User: How can a binder satisfy a site where greasy aromatic rings lie among charged groups that are costly to take out of water? My target is a DUF3558 domain-containing protein from Nocardia, possibly just one domain of it, and the design is an 85-residue minibinder.

Target: MSGGCSSTTDGTPTAPTTQDKQAATAALWDPCTIPHETWQQVGVAPSTLRPTIAGSDHVDGFKHCGGHDVPWTFGVDVWSQIYSVDDYRHKESGTTFTPVTIAGRDGFEYHKTADECNLIFASEKGSYSIEVLKQDPESAVVPCDQATTVANAIVPLFPR

Starting binder: MEEFRIKISQKELFKILKALHKGENLDEVLKKYGLTEEELIFNAFIRGRVFRSHFSDEEKVEIIKNSKLPNEKLKKRLIEEIEKR

Computed backbone of the complex, before any changes:
């Protein structure tokens, strides 16, 4: 039996409702499914992994997993988001997006400060990001070198 | 609001957070740096990833509104800081 409400929630391409955004978020790949051994491989201690975003369990449009190495010299955040690479290029106008290919997947590298590096890759449902932040200002961590190392291990796990 | 402002550097914040991670007493760390707990939380949010990198201003406001922070005055002040930018 076809219900009258189903035709209004499903096919309209013009502007997402709150309900449409929540559904799209629920369908995102969860970065916390990355195996602990992969996090360990890239220097992140599994005991530090958290899905939360600024203390919140849920932010519409995003799924997240992040942690840091034992001495807290750097942090890694992996994002699955409904927003496209082009959405991020518009948000980060004035920032250079440099094409990269990592583990056979094309994406872009950008950074807004010397302490961070962002890698972003298109997906069927939006995009995936890997972010590295240098936490200890006295460490020798080079954020984009570290991000490339992390991405070589993690990008193979990204769905389409 | 004059009670909640950026009072410490990123380097100082990192030292405080690392001390707390090692298990140092919160009250003693706050006293050492002349901060209330709310001021530390304010500085950590403003300097943390929510304010630095990933989100639009509208998304930042939504994150704060839905956060587990118990202090509504603090939430309001954080939202005001976003809107000031």
């Amino acid at each position: 039996m076809s219900g009258g409400c189903s035709s209004t929630t499903d096919g309209t391409p013009t502007a997402p409702t709150t309900q449409d955004k929540q559904a799209a978020t629920a369908a995102l790949w969860d970065p916390c499914t990355i195996p602990h051994e992969t996090w360990q491989q890239v220097g992140v201690a599994p005991s530090t992994l958290r899905p939360t975003i600024a203390g919140s369990d849920h932010v519409d449009g995003f799924k997240h997993c992040g942690g840091h190495d034992v001495p807290w010299t750097f942090g890694v955040d992996v994002w699955s988001q409904i927003y496209s690479v082009d959405d991020y290029r518009h948000k980060e106008s004035g920032t250079t997006f440099t094409p990269v290919t990592i583990a056979g997947r094309d994406g872009f590298e950008y950074h807004k400060t010397a302490d961070e590096c962002n890698l972003i890759f298109a997906s069927e449902k939006g995009s995936y990001s890997i972010e590295v932040l240098k936490q200890d200002p006295e460490s020798a961590v080079v954020p984009c070198d570290q991000a490339t190392t992390v991405a070589n291990a993690i990008v193979p796990l990204f769905p389409r | 609001m004059e009670e909640f402002r950026i009072k410490i550097s990123q380097k100082e914040l990192f030292k405080i957070l690392k001390a707390l991670h090692k298990g140092e007493n919160l009250d003693e760390v706050l006293k050492k740096y002349g901060l209330t707990e709310e001021e530390l939380i304010f500085n950590a949010f403003i300097r943390g990833r929510v304010f630095r990198s990933h989100f639009s201003d509208e998304e930042k406001v939504e994150i704060i509104k839905n956060s587990k922070l118990p202090n509504e005055k603090l939430k309001k002040r954080l939202i005001e800081e976003i809107e000031k930018r």

Reply: It must cover nonpolar surface while giving buried polar groups new partners. All structures and outcomes here are computed predictions, untested by experiment. Each variant mutates the binder and is compared with the parent, the best design so far.

User: What does S53→Y do, in the loop after helix 3?

Reply: The modelled interface is essentially no better or worse, so serine stays. Tyrosine lies against target T113, E116 and L133, but loses serine's backbone hydrogen bonds to target K91 and K112, while binder F45 and V50 leave target A54. The gains and losses plausibly cancel.

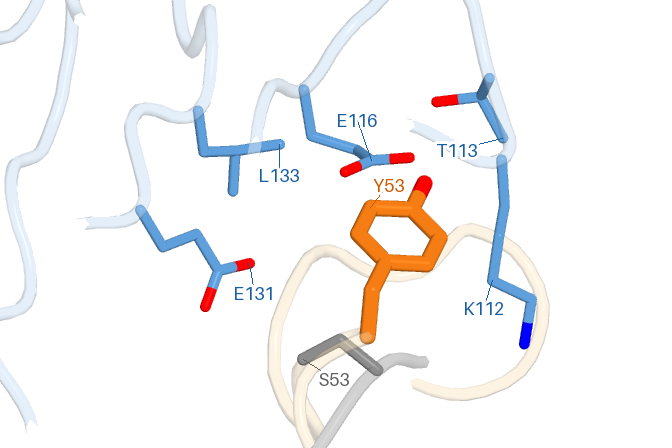
S53→Y, with the old side chain gray, the new one orange, and target residues including T113, E116 and L133 blue. These views use one predicted model apiece and draw its polar contacts as dashes; the text goes by what most predictions agree on, which may be fewer bonds.

User: And S53→K?

Reply: This variant comes out ahead in the prediction and becomes the parent. In place of serine's backbone bonds, lysine rests on target W79, hydrogen-bonds to Q81 and forms a salt bridge with E131. A hydrocarbon stem with a positive tip seems to suit this aromatic and acidic patch, although binder V50 loses target A54.

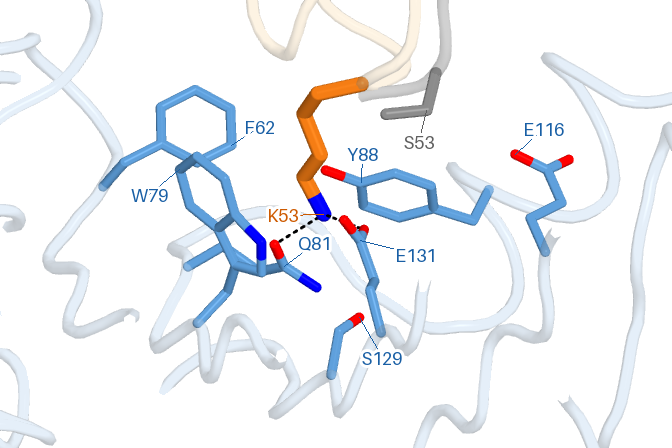
S53→K with target W79, Q81 and E131.

User: What about its loop neighbor, H54→A?

Reply: The modelled interface deteriorates sharply, and the binder cannot be placed reliably. Histidine touches target Y88 and E92, hydrogen-bonding to E92 and, through its backbone, to K91. Alanine has neither the ring nor its polar nitrogens, so an anchor is probably lost.

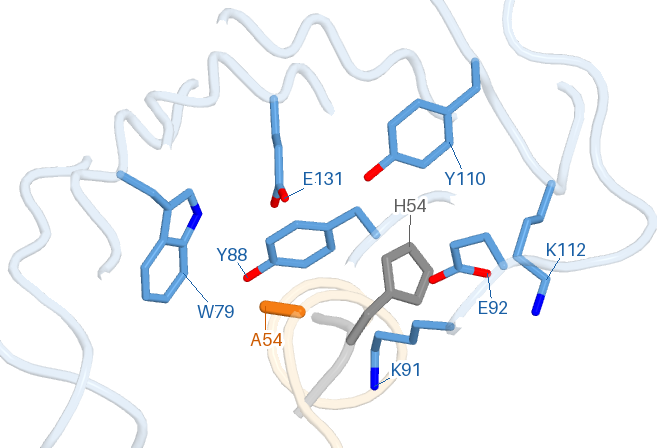
H54→A with target Y88, K91 and E92.

User: Suppose R52→E and F55→V come together in that loop?

Reply: The pair is computed to be highly unfavorable, leaving no trustworthy pose. Binder R52 pairs with target D115 and E116, which could repel a glutamate. Binder F55 covers target I53, F62 and W79, a patch valine may be too small to fill. Either mutation could be responsible.

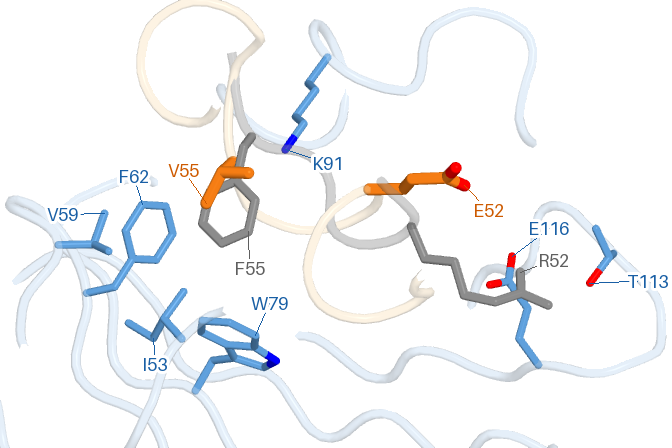
R52→E and F55→V with target I53, F62, W79 and E116.

User: How do R49→M in helix 3 and N66→D in helix 4 fare?

Reply: They give a poorer predicted binder. Methionine gives up arginine's salt bridge to target D77 and only grazes A54, while binder position 66 loses its faint touch on target S56. Binder K18 and R52 also lose bonds to target P71 and D115, respectively. The lost charge pairs may matter, but neither mutation is isolated.

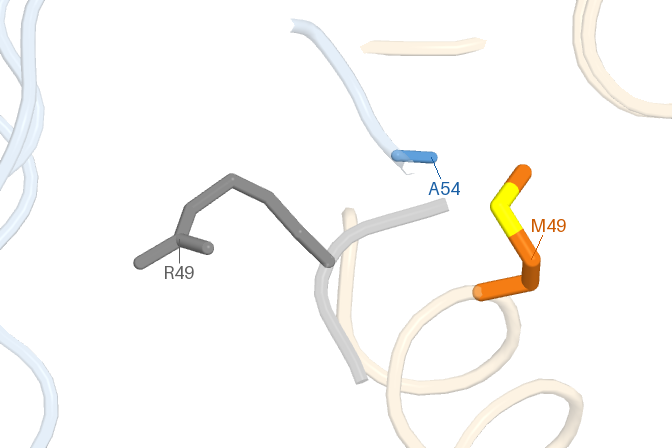
R49→M near target A54, with the old binder overlaid on the new pose.

User: And R49→I alone?

Reply: It falls far behind in the prediction. Isoleucine sits against target A54 instead of pairing with D77, and the binder shifts. Binder R52 trades target D115 for D77 and E131, and binder K53 meets target K112. Since D77 finds another partner, the missing salt bridge seems an incomplete explanation.

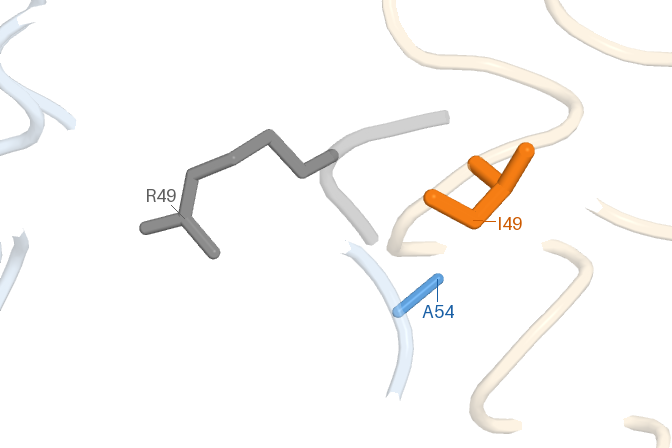
R49→I near target A54, with the old binder overlaid on the new pose.

User: What happens with F14→K in helix 1 and K68→N in a later loop?

Reply: The result is a much poorer predicted binder, with no dependable placement. Binder F14 lies against target Q135, D136 and P137, whereas binder K68 merely brushes target G55 and D57. Replacing the ring with a charge is the likelier cause, though the pair cannot establish that.

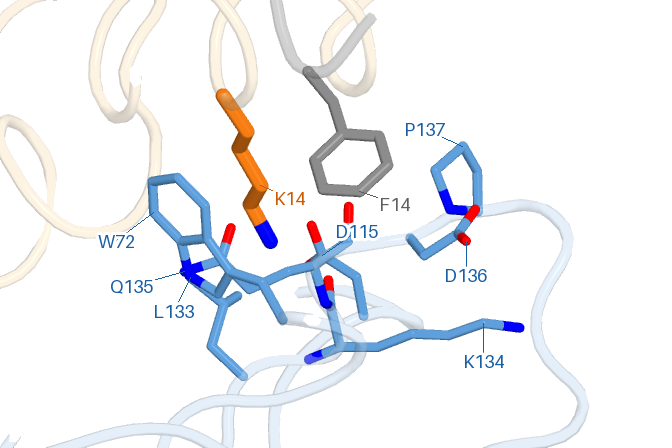
F14→K with target Q135, D136 and P137, the variant superimposed on the parent's pose.

User: Back in the loop after helix 3, what of K53→P with F55→K?

Reply: The modelled interface deteriorates severely, and the pose becomes uncertain. Proline cannot reproduce lysine's bonds to target Q81 and E131, and it restricts the backbone. The new lysine puts a charge where phenylalanine covers target I53, F62 and W79. Both could contribute.

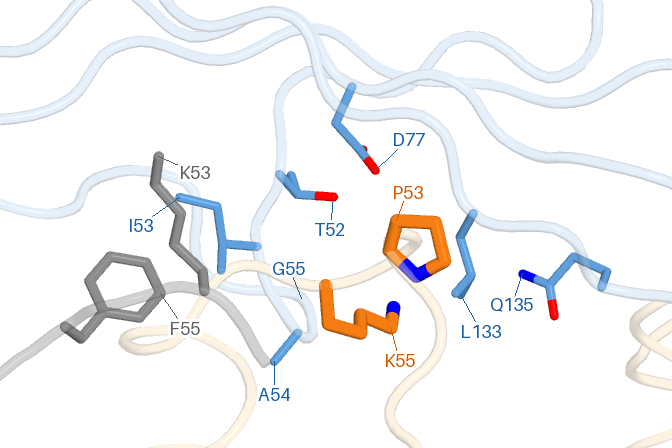
K53→P and F55→K with target I53, A54 and D77, the variant superimposed on the parent's pose.

User: How about R49→V in helix 3 with E59→D in helix 4?

Reply: This combination is computed to be favorable, and both mutations join K53 in the new parent. Aspartate keeps glutamate's contact with target F62 and hydrogen bond to Y83, and adds a salt bridge to target K21. Valine gives up target D77 and just skims A54.

The binder shifts, so its R52 pairs with target D77 and E131, and its K53 backbone bonds to target K91. The new charge pairing may outweigh packing lost by binder F14 and F45, but neither mutation can take sole credit.

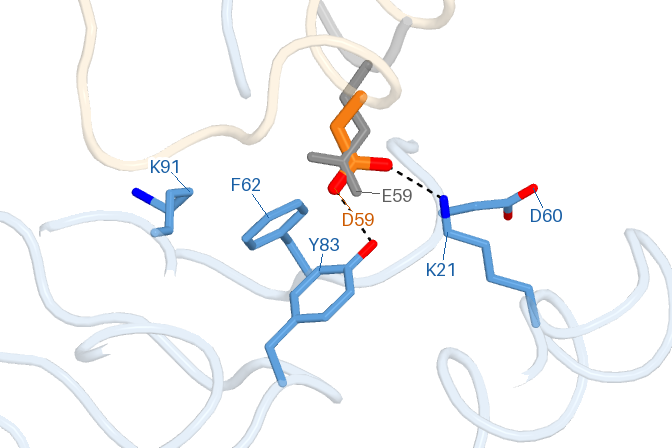
E59→D with target K21, F62 and Y83.

User: What does V49→I do from there?

Reply: It makes a far poorer predicted binder. Isoleucine presses on target A54, which valine hardly reaches. Isoleucine fares badly here in both backgrounds, perhaps because it is bulkier than valine and less flexible than arginine, but the contacts alone do not explain so large a drop.

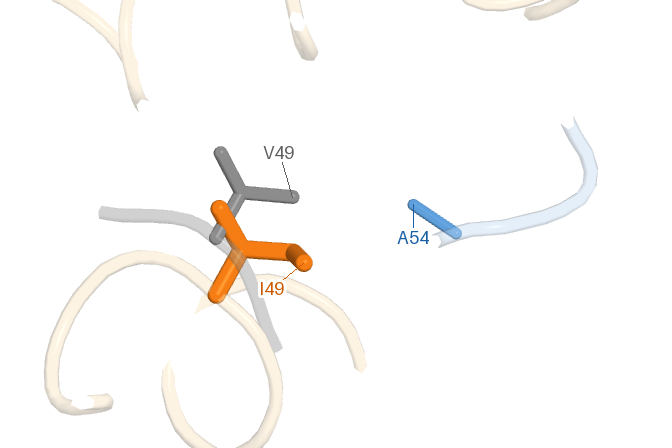
V49→I beside target A54.

User: And K53→Y in the loop?

Reply: The modelled interface improves, making this the parent. Tyrosine keeps the backbone bond to target K91, nestles among target E92, Y110, K112 and E116, and hydrogen-bonds to E116 and N118. Tyrosine brings no gain in the starting design, so the shifted pose probably lets its ring and hydroxyl find partners without sacrificing the backbone bond.

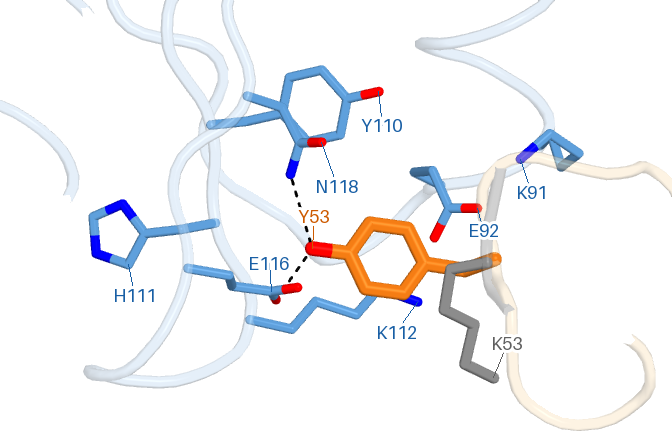
K53→Y with target K91, E92, Y110, K112, E116 and N118.

User: What about E62→Y in helix 4?

Reply: That variant comes out behind in the prediction. Glutamate has no consistent target partner, whereas tyrosine reaches target V59, and binder F14 regains target D136. These added contacts leave the decline unexplained.

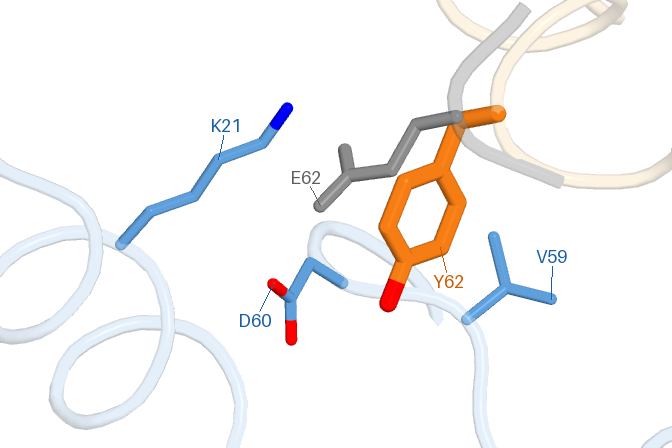
E62→Y with target K21, V59 and D60.

User: How does the loop respond to R52→Y with F55→Q?

Reply: Together they are computed to be unfavorable. Tyrosine replaces the salt bridges to target D77 and E131 with packing and hydrogen bonds, while glutamine keeps target F62 and W79 but loses I53. The pose moves, and binder Y53 gains target W79 but loses its links to K91, E92 and Y110. Lost charge pairing and reduced nonpolar cover may both count.

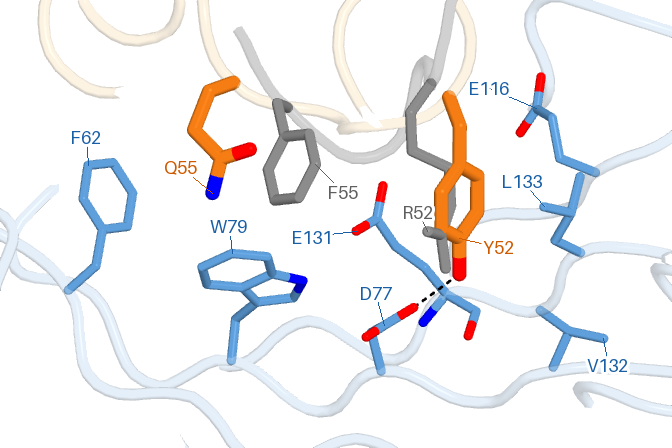
R52→Y and F55→Q with target F62, D77, W79 and E131, the old binder overlaid on the new pose.

User: And F14→L in helix 1 with E62→H in helix 4?

Reply: The prediction puts this variant far behind. Leucine retains target Q135 but loses phenylalanine's contact with W72, and binder Y53 loses target E92. Binder position 62 has no stable contact either way. Lost aromatic packing is a reasonable suspect, though histidine may share the blame.

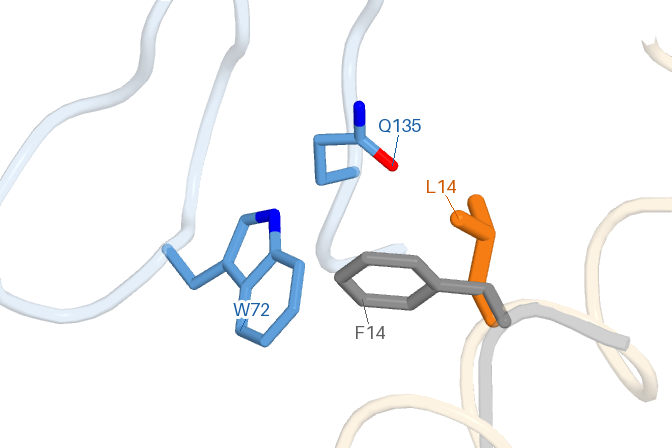
F14→L with target W72 and Q135.

User: What does D59→Q do in helix 4?

Reply: The modelled interface deteriorates greatly. Glutamine preserves the packing against target F62 and Y83 and the hydrogen bond to Y83, but loses the salt bridge to target K21. Binder F14 regains target D136. Because glutamate also lacks that bridge in the earlier pose, both charge and geometry probably matter.

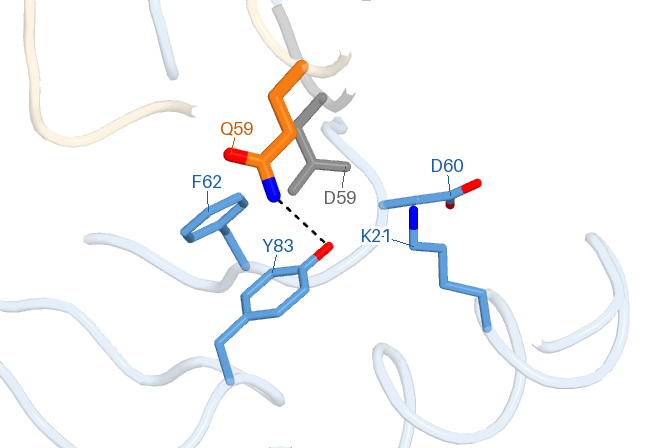
D59→Q with target K21, F62 and Y83.

User: Which design is best overall, and what does this target want?

Reply: The design carrying R49→V, S53→Y and E59→D leads, and is a far better predicted binder than the start, with a confidently modelled interface.

Final binder: MEEFRIKISQKELFKILKALHKGENLDEVLKKYGLTEEELIFNAFIRGVVFRYHFSDEDKVEIIKNSKLPNEKLKKRLIEEIEKR

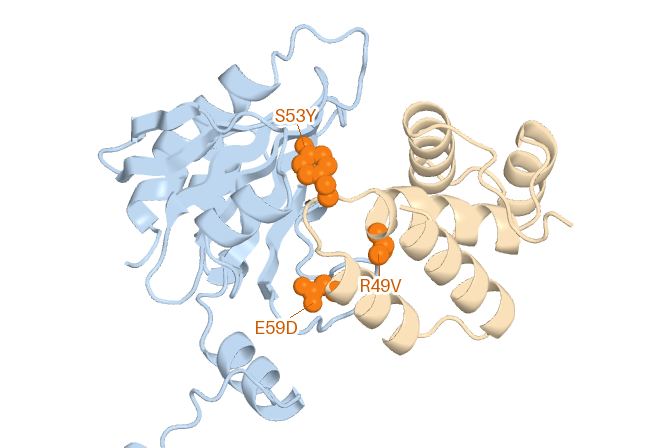
The final complex, with the target pale blue, the binder pale orange, and the mutated side chains V49, Y53 and D59 as orange spheres.

The predictions favor an interface built around the binder's loop: a positive R52 for target D77 and E131, an aromatic Y53 that hydrogen-bonds to target E116 and N118, a polar ring at H54 for target W79, Q81 and Y88, and a nonpolar ring at F55 for target I53, F62 and W79. Outside the loop, they favor a short, acidic D59 for target K21 and Y83, accompanied by a small V49, and an aromatic F14 against target W72. Support for binder F14, R52 and F55 rests on paired mutations and is less certain.

On the binder, the predictions argue against isoleucine at 49, alanine at 54, a neutral amide at 59 and tyrosine at 62, and against assuming that more contact makes a better interface.